The target is L-threonylcarbamoyladenylate synthase from Bifidobacteriaceae, an enzyme of tRNA modification. Its site combines hydrophobic strand residues with several basic side chains and neighboring loops.

Target sequence: MSKICNISEESLQMAAQIINEGGVIVVPTDTVYGVACDPFNEAAVAKIYELKRRPRTKALQILMSGVEDLEKLGLYLPSPLDILGKKFLPGGYSPIARAKKGSVASNLATLCKTNETDAQNNAQNDAQNDAQTQATQATQATQATQGVRVPDCPELMQILRVTGPLAASSANRSGNESADSVEEAFAAFGNEIPLYLNAGPTRSHVASTVVGADSKDEDGIVILREGVISEREIREALRK

Starting minibinder, 70 residues: SERYRQNQEILRKIKAFLRELKELGLSLDEIEAREREFAREHKDELEALGEEYGVDYEEDVQDLARMAAQ

Predicted starting complex, target first:
């Protein structure tokens, strides 16, 4: 039977155990209620996609208790996203982190791989052609990325301190309204989720601002989603 | 590159779409209808962008729908 619990020492230990066992829980955030799981657990991440009926092509964010969790995840913020992190985290800023080569990030079930073709300007028109020359291929860099956030939500910070970083998405089926309360989240998923952590109605309904690094941009960034922090504020923070 | 240009184009369309929704004062039903149409018209581009950056544009529209209901 599913439980709806206020945050307490007991419910936090229940949450930690469920996460450790590969389960999914509902948590409060600074924006909407979320469904969350261990980002290193493939079966748990798959459960989130199934529960939400979310396309497997849409990535999940990782919620962190602080930027120091990047090291535990094997991730880093490429410049200038690290500078923005100092100004806007904790808060409504969601940078796209990158995986460190050879780190534990390779075990993240949520990791996104991208193909960049920007290195394709290597023209390999070699006039010394022979029949053995294969089609010239520029080596494409495969970049592994992971959206992350340090939410400004004391209740969620209590959860993250006992569970560690969590893969998360809004607590609704795709195409339906996000949940502002634990009751709305329970209406969406019912007994499919074993634990719902209640912290009352969420305080803000404006989504975070998602920013990626972009070396072709004048300020080195791309605004992937403008949310609570405007593009102007982000760019002004990088310009002295 | 062609992928970079395609990504920049769809990002501009998303920004314009969300701005239009914020400015028009539409009902929740009208916002949801426009979201479905936008998602249908740009399905492949949105999927490719989402795969690259992990962005969920349904959350943006849901936020705007919630604001409209207030």
């Amino acid at each position: 039977m599913s439980k709806i619990c206020n945050i307490s020492e007991e419910s936090l230990q229940m949450a930690a155990q469920i996460i450790n066992e590969g389960g999914v829980i509902v948590v409060p955030t600074d924006t909407v209620y979320g469904v969350a799981c261990d980002p290193f657990n493939e079966a748990a991440v798959a459960k989130i996609y199934e529960l939400k009926r979310r396309p497997r092509t849409k990535a999940l964010q990782i919620l962190m208790s602080g930027v120091e969790d990047l090291e535990k995840l094997g991730l880093y913020l490429p410049s200038p996203l690290d500078i923005l992190g100092k100004k806007f985290l904790p808060g409504g800023y969601s940078p796209i982190a990158r995986a460190k080569k050879g780190s534990v990030a390779s075990n993240l079930a949520t990791l996104c791989k991208t193909n960049e073709t920007d290195a394709q300007n290597n023209a390999q028109n070699d006039a010394q052609n022979d029949a053995q020359t294969q089609a010239t291929q520029a080596t494409q860099a495969t970049q592994a990325t992971q959206g992350v956030r340090v939410p400004d939500c004391p209740e969620l910070m209590q959860i993250l301190r006992v569970t560690g970083p969590l893969a998360a998405s809004s607590a609704n089926r795709s195409g339906n309204e996000s949940a502002d309360s634990v009751e709305e989240a329970f209406a969406a998923f019912g007994n499919e989720i074993p634990l719902y952590l209640n912290a009352g109605p969420t305080r803000s309904h404006v989504a975070s601002t998602v920013v990626g690094a972009d070396s072709k941009d004048e300020d080195g960034i791309v605004i992937l989603r403008e949310g609570v922090i405007s593009e102007r504020e982000i760019r002004e923070a990088l310009r002295k | 590159s062609e992928r970079y240009r395609q990504n920049q184009e769809i990002l501009r369309k998303i920004k314009a779409f969300l701005r239009e929704l914020k400015e028009l004062g539409l009902s929740l039903d009208e916002i949801e209808a426009r979201e479905r149409e936008f998602a249908r018209e740009h399905k492949d581009e949105l999927e490719a962008l989402g795969e690259e950056y992990g962005v969920d544009y349904e959350e943006d529209v849901q936020d705007l729908a919630r604001m409209a209901a207030q």

At the start, binder helix 1 meets target D214, K216 and E231, and helix 2 rests against target L224. The following loop and helix 3 face target R54, K58, A207 and R225. All structures and binding effects here are computed rather than measured, and may be mistaken.

## Variant 1: D56Q/D63V

If D56Q/D63V is made, binding is predicted to be poorer than that of the starting design. Binder D56, in the loop, forms a salt bridge with target R54, while D63 in helix 3 lies against target A207. The variant cannot be placed reliably. Removing two acids near basic target residues is a plausible cause, though their effects cannot be separated. The start remains the running best.

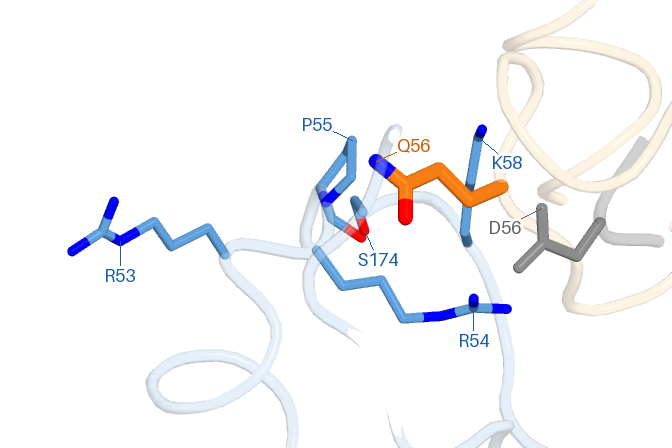
D56Q laid onto the earlier pose, with the old side chain gray, the new one orange, and target residues including R54 and K58 blue. Dashes in these pictures mark polar contacts in a single prediction; a bond that most other predictions lack is treated as absent in the text.

## Variant 2: D60N/L64M

Edited by D60N/L64M in helix 3, the binder is expected to bind more strongly. Binder D60 has a salt bridge to target R225; the neutral N60 instead hydrogen-bonds to R225 and to the backbone of target L224. Binder L64 has no lasting contact, whereas the flexible M64 reaches target R225 and E226. Either substitution could account for the gain.

Elsewhere, binder R3 and E59 gain salt bridges to target D118 and R54, respectively, while binder L11, Q62 and R66 lose contacts. Both substitutions are carried forward.

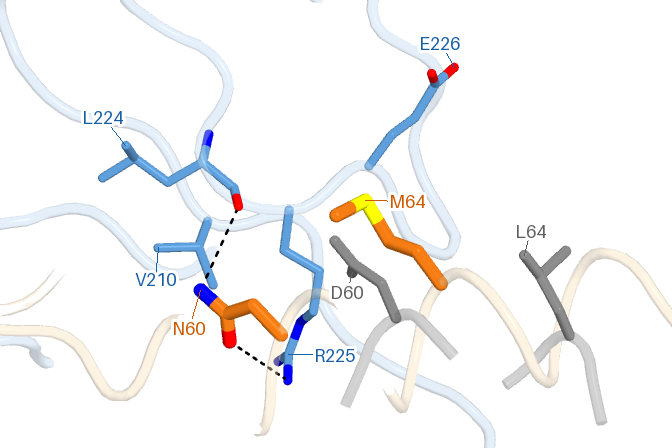
D60N/L64M near target L224, R225 and E226, with the old binder laid onto the new pose.

## Variant 3: Y4R

Modelled binding by the Y4R variant trails that of the running best. Binder Y4, in helix 1, hydrogen-bonds to target D214 and lies against D214 and K216. Arginine still touches both and forms a salt bridge with D214, but binder N60 loses its backbone hydrogen bond and binder R3 its salt bridge. A neutral ring may suit the space beside target K216 better than another positive charge. Y4 stays.

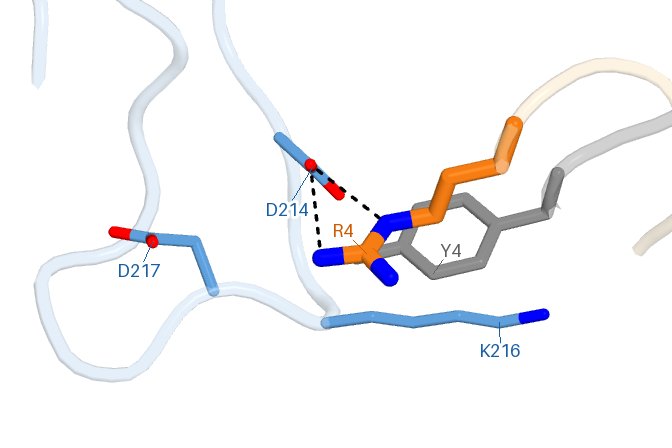
Y4R beside target D214, K216 and D217.

## Variant 4: Y4T

Summed up briefly, the prediction for Y4T is far worse. No dependable pose emerges. Threonine keeps a hydroxyl but is probably too short to reach target D214 or cover K216. Together with Y4R, this suggests that both reach and aromatic surface matter, and Y4 is retained.

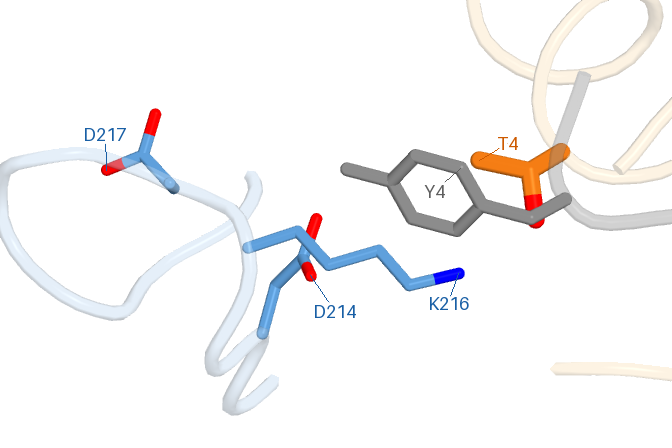
Y4T with target D214, K216 and D217.

## Variant 5: R3A/V55F

What R3A/V55F does, basically, is reduce predicted binding. In binder helix 1, alanine gives up the salt bridge to target D118. In the loop, V55 touches target I96, whereas F55 meets target V210 and L224. The pose shifts, and binder N60 and M64 lose contacts with target L224 and E226, respectively. The larger ring may displace the binder, but the missing charge could also contribute. Neither substitution is kept.

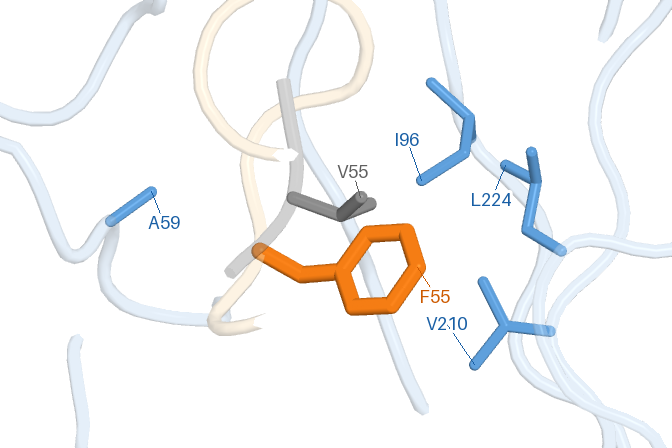
V55F among target A59, I96, V210 and L224.

## Variant 6: L18I

Following L18I, the binder is predicted to bind more tightly. Neither side chain at this helix 1 position makes a sustained target contact. Binder M67 gains packing against target A207, while target D118 loses both its salt bridge with binder R3 and its like-charge neighbor, binder E52. These changes do not clearly explain the gain, which may arise from packing within the binder. L18I joins the running best.

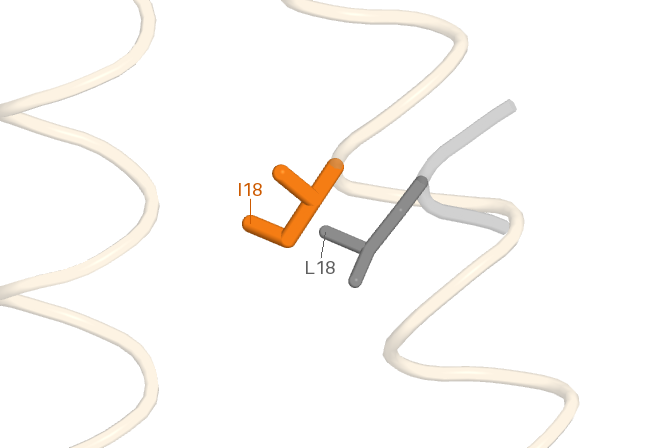
L18I, with no target residue close enough to be drawn.

## Variant 7: D56W/M64H

If D56W/M64H is made, binding is expected to be far poorer. Binder D56 now forms salt bridges with target R54 and K58, and M64 rests on target R225 and E226. The variant has no reliable pose. Tryptophan replaces charge with bulk, and histidine is more polar and less flexible than methionine, so either could spoil the fit. Both are dropped.

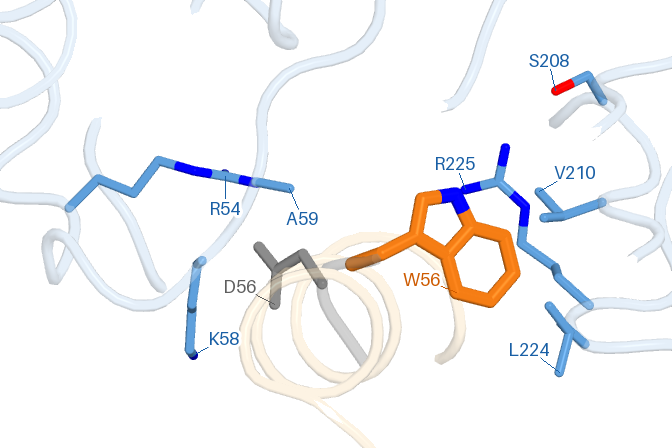
D56W laid onto the earlier pose near target R54, K58 and A59.

## Variant 8: Y53G

With Y53G, the binder is predicted to bind much less strongly. Binder Y53, in helix 2, covers the target's hydrophobic strand residues V222 and L224. With glycine, the binder's placement becomes uncertain. Losing the ring presumably uncovers this patch, and glycine may also loosen the helix. Y53 stays.

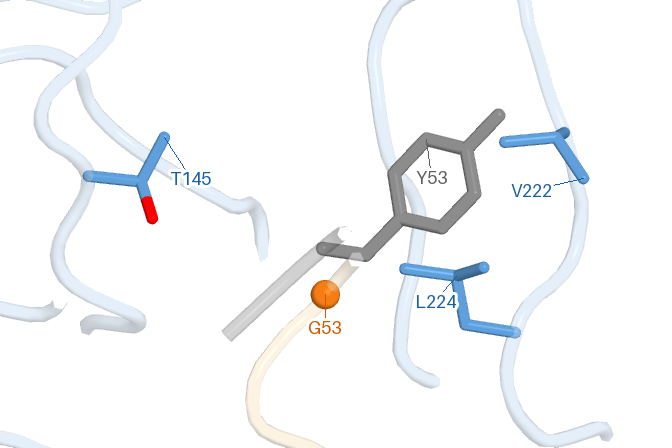
Y53G near target T145, V222 and L224.

## Variant 9: M67S/Q70T

Computed binding by the M67S/Q70T variant falls behind that of the running best. Binder M67, in helix 3, nestles against target V206, A207, G227 and V228, while serine only grazes V206 and A207. The binder's terminal Q70 hydrogen-bonds to the target backbone at S204 and H205, while threonine just brushes V206. Both replacements appear too short, and neither is kept.

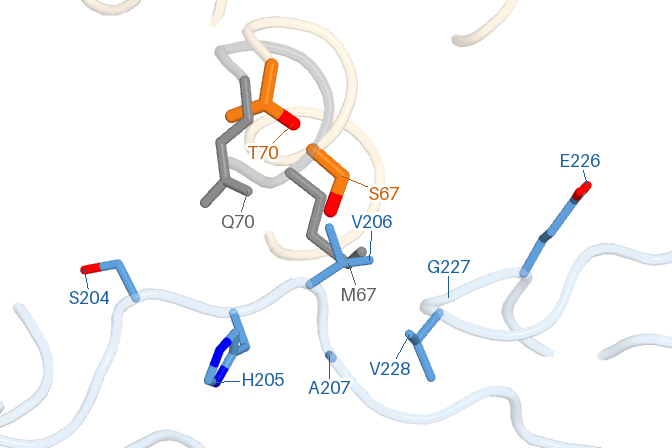
M67S/Q70T beside target S204 to A207 and E226 to V228.

## Variant 10: D63A

In short, D63A is predicted to be far worse. In the running best, binder D63 touches target A207 and forms a salt bridge with target R225. The alanine variant finds no trustworthy pose. Since alanine generally suits a helix, this single substitution points to the lost carboxylate as the cause. D63 stays.

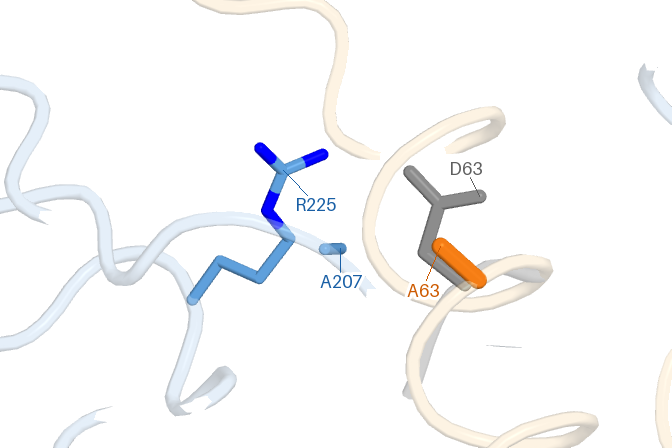
D63A laid onto the earlier pose beside target A207 and R225.

## Variant 11: E59H/N60W

Essentially, E59H/N60W cuts predicted binding sharply. In binder helix 3, E59 pairs with target R54, and N60 hydrogen-bonds to and lies against target R225. The new contacts cannot be assigned with confidence. Histidine removes the negative charge and tryptophan may crowd R225, but neither is tested alone. The running best is unchanged.

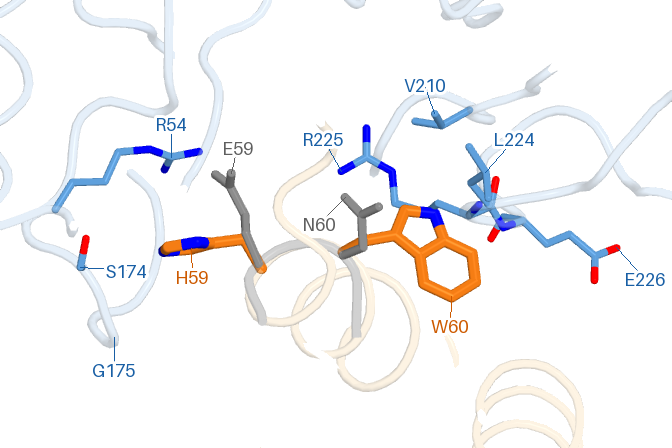
E59H/N60W laid onto the earlier pose near target R54, L224 and R225.

## Variant 12: G54I/D63I

Following G54I/D63I, the binder is expected to bind far less tightly. Binder G54, in the loop, only skims target A59 and T145, while D63 pairs with target R225. No convincing pose results. Losing the acid fits the D63A result, although a branched side chain replacing glycine could also strain the loop. Both substitutions are discarded.

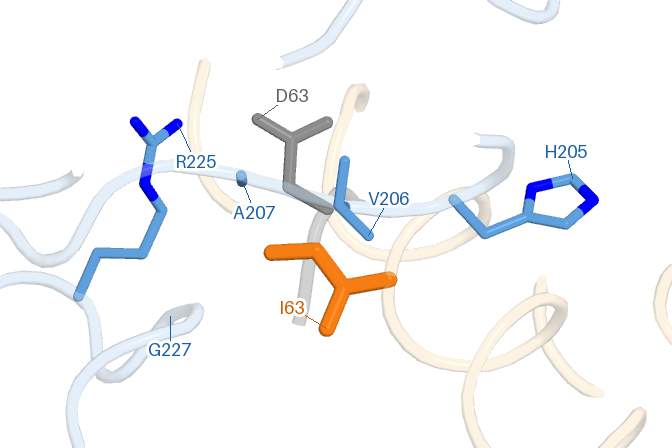
D63I laid onto the earlier pose near target H205, A207 and R225.

## Variant 13: K15L/D56N

If K15L/D56N is made, modelled binding is much poorer. Binder K15, in helix 1, forms a salt bridge with target E231, as binder D56 does with target R54 and K58. Both replacements are neutral, and the variant cannot be positioned reliably. Asparagine nearly preserves the shape of aspartate, so charge probably matters at one or both positions. Neither substitution is kept.

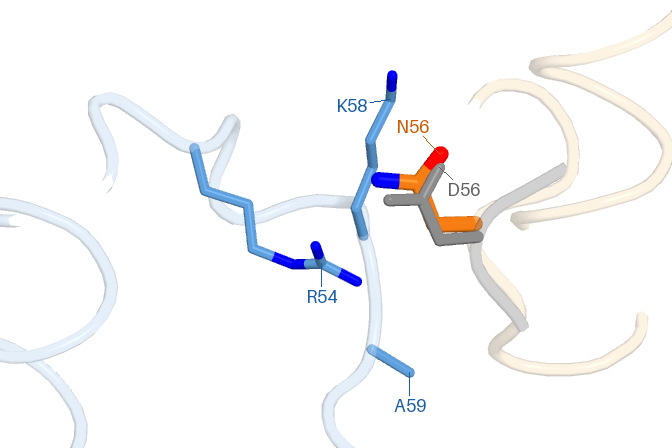
D56N laid onto the earlier pose beside target R54, K58 and A59.

## Variant 14: R66K/M67E

Edited by R66K/M67E, the binder is predicted to bind far less strongly. In helix 3, R66 leans on target H205, whereas lysine holds no consistent contact. Binder E67 touches only target V206, giving up methionine's contacts with A207, G227 and V228. A carboxylate probably suits this largely nonpolar patch poorly, and the loss of arginine's flat guanidinium may add to the cost. R66 and M67 stay.

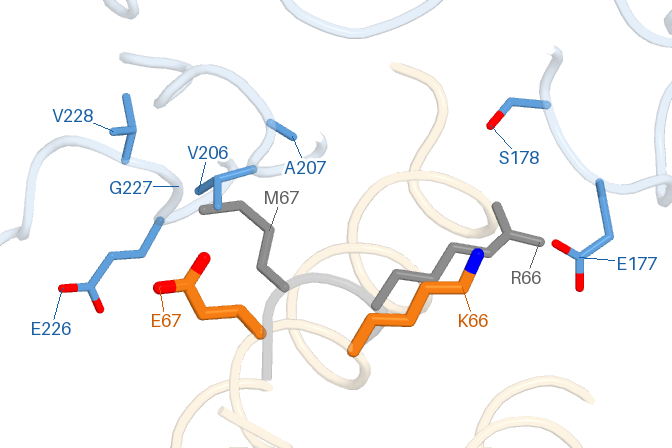
R66K/M67E with target residues including V206, A207, G227 and V228.

## Variant 15: Y57A

Predicted binding by the Y57A variant far surpasses that of the running best. Binder Y57, in helix 3, lies against target L224 and hydrogen-bonds to its backbone. Alanine makes no lasting contact, but binder D63 gains packing against target R225. The contacts alone do not explain so large a gain; removing the ring may let the helix settle more comfortably. Y57A is carried forward.

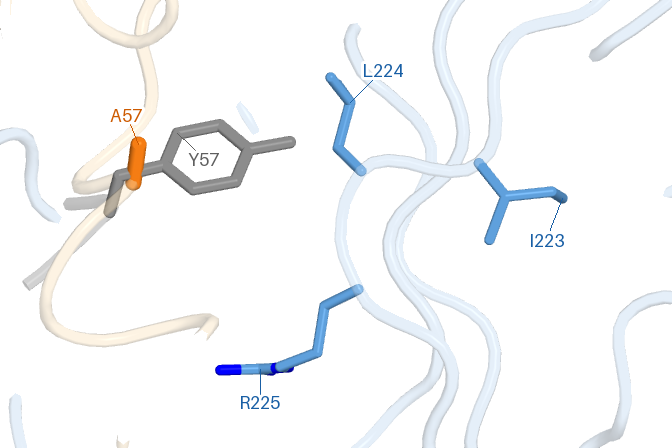
Y57A beside target I223, L224 and R225.

## The overall best and what the target favors

The overall best carries L18I/Y57A/D60N/L64M. It is predicted to bind far better than the start, and its interface is modelled with confidence.

Final sequence: SERYRQNQEILRKIKAFIRELKELGLSLDEIEAREREFAREHKDELEALGEEYGVDAEENVQDMARMAAQ

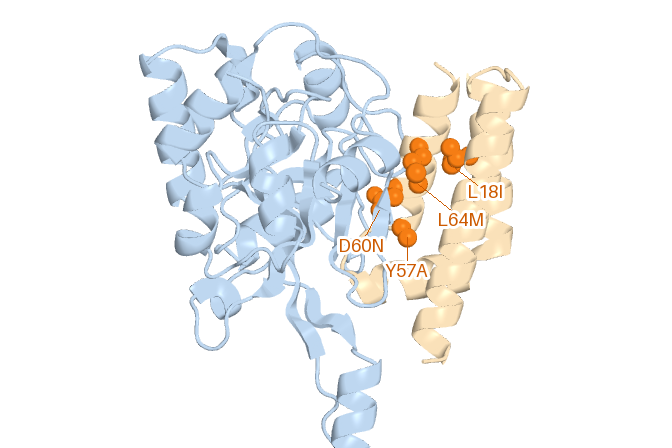
The whole final complex, with the target pale blue, the binder pale orange, and the side chains of L18I/Y57A/D60N/L64M as orange spheres.

The predictions favor acids facing the target's basic residues. The clearest case is binder D63 against target R225. Binder D56, E58 and E59 pair with target R54 or K58, and binder K15 complements target E231, though none of these is tested alone.

They also favor tyrosine at binder position 4, against target D214 and K216, and at position 53, over target V222 and L224. Paired substitutions support a binder with compact V55 in the loop, the N60 amide and flexible M64 beside target R225, and long side chains at R66, M67 and Q70 reaching the target's loops. Isoleucine is preferred to leucine at binder position 18, and alanine to tyrosine at 57, despite the tyrosine's contacts.

On these predictions, a binder should avoid neutralizing D63 or the acids facing target R54, replacing Y4 or Y53, shortening or charging M67, and placing bulky rings at positions 55 to 57 or 60.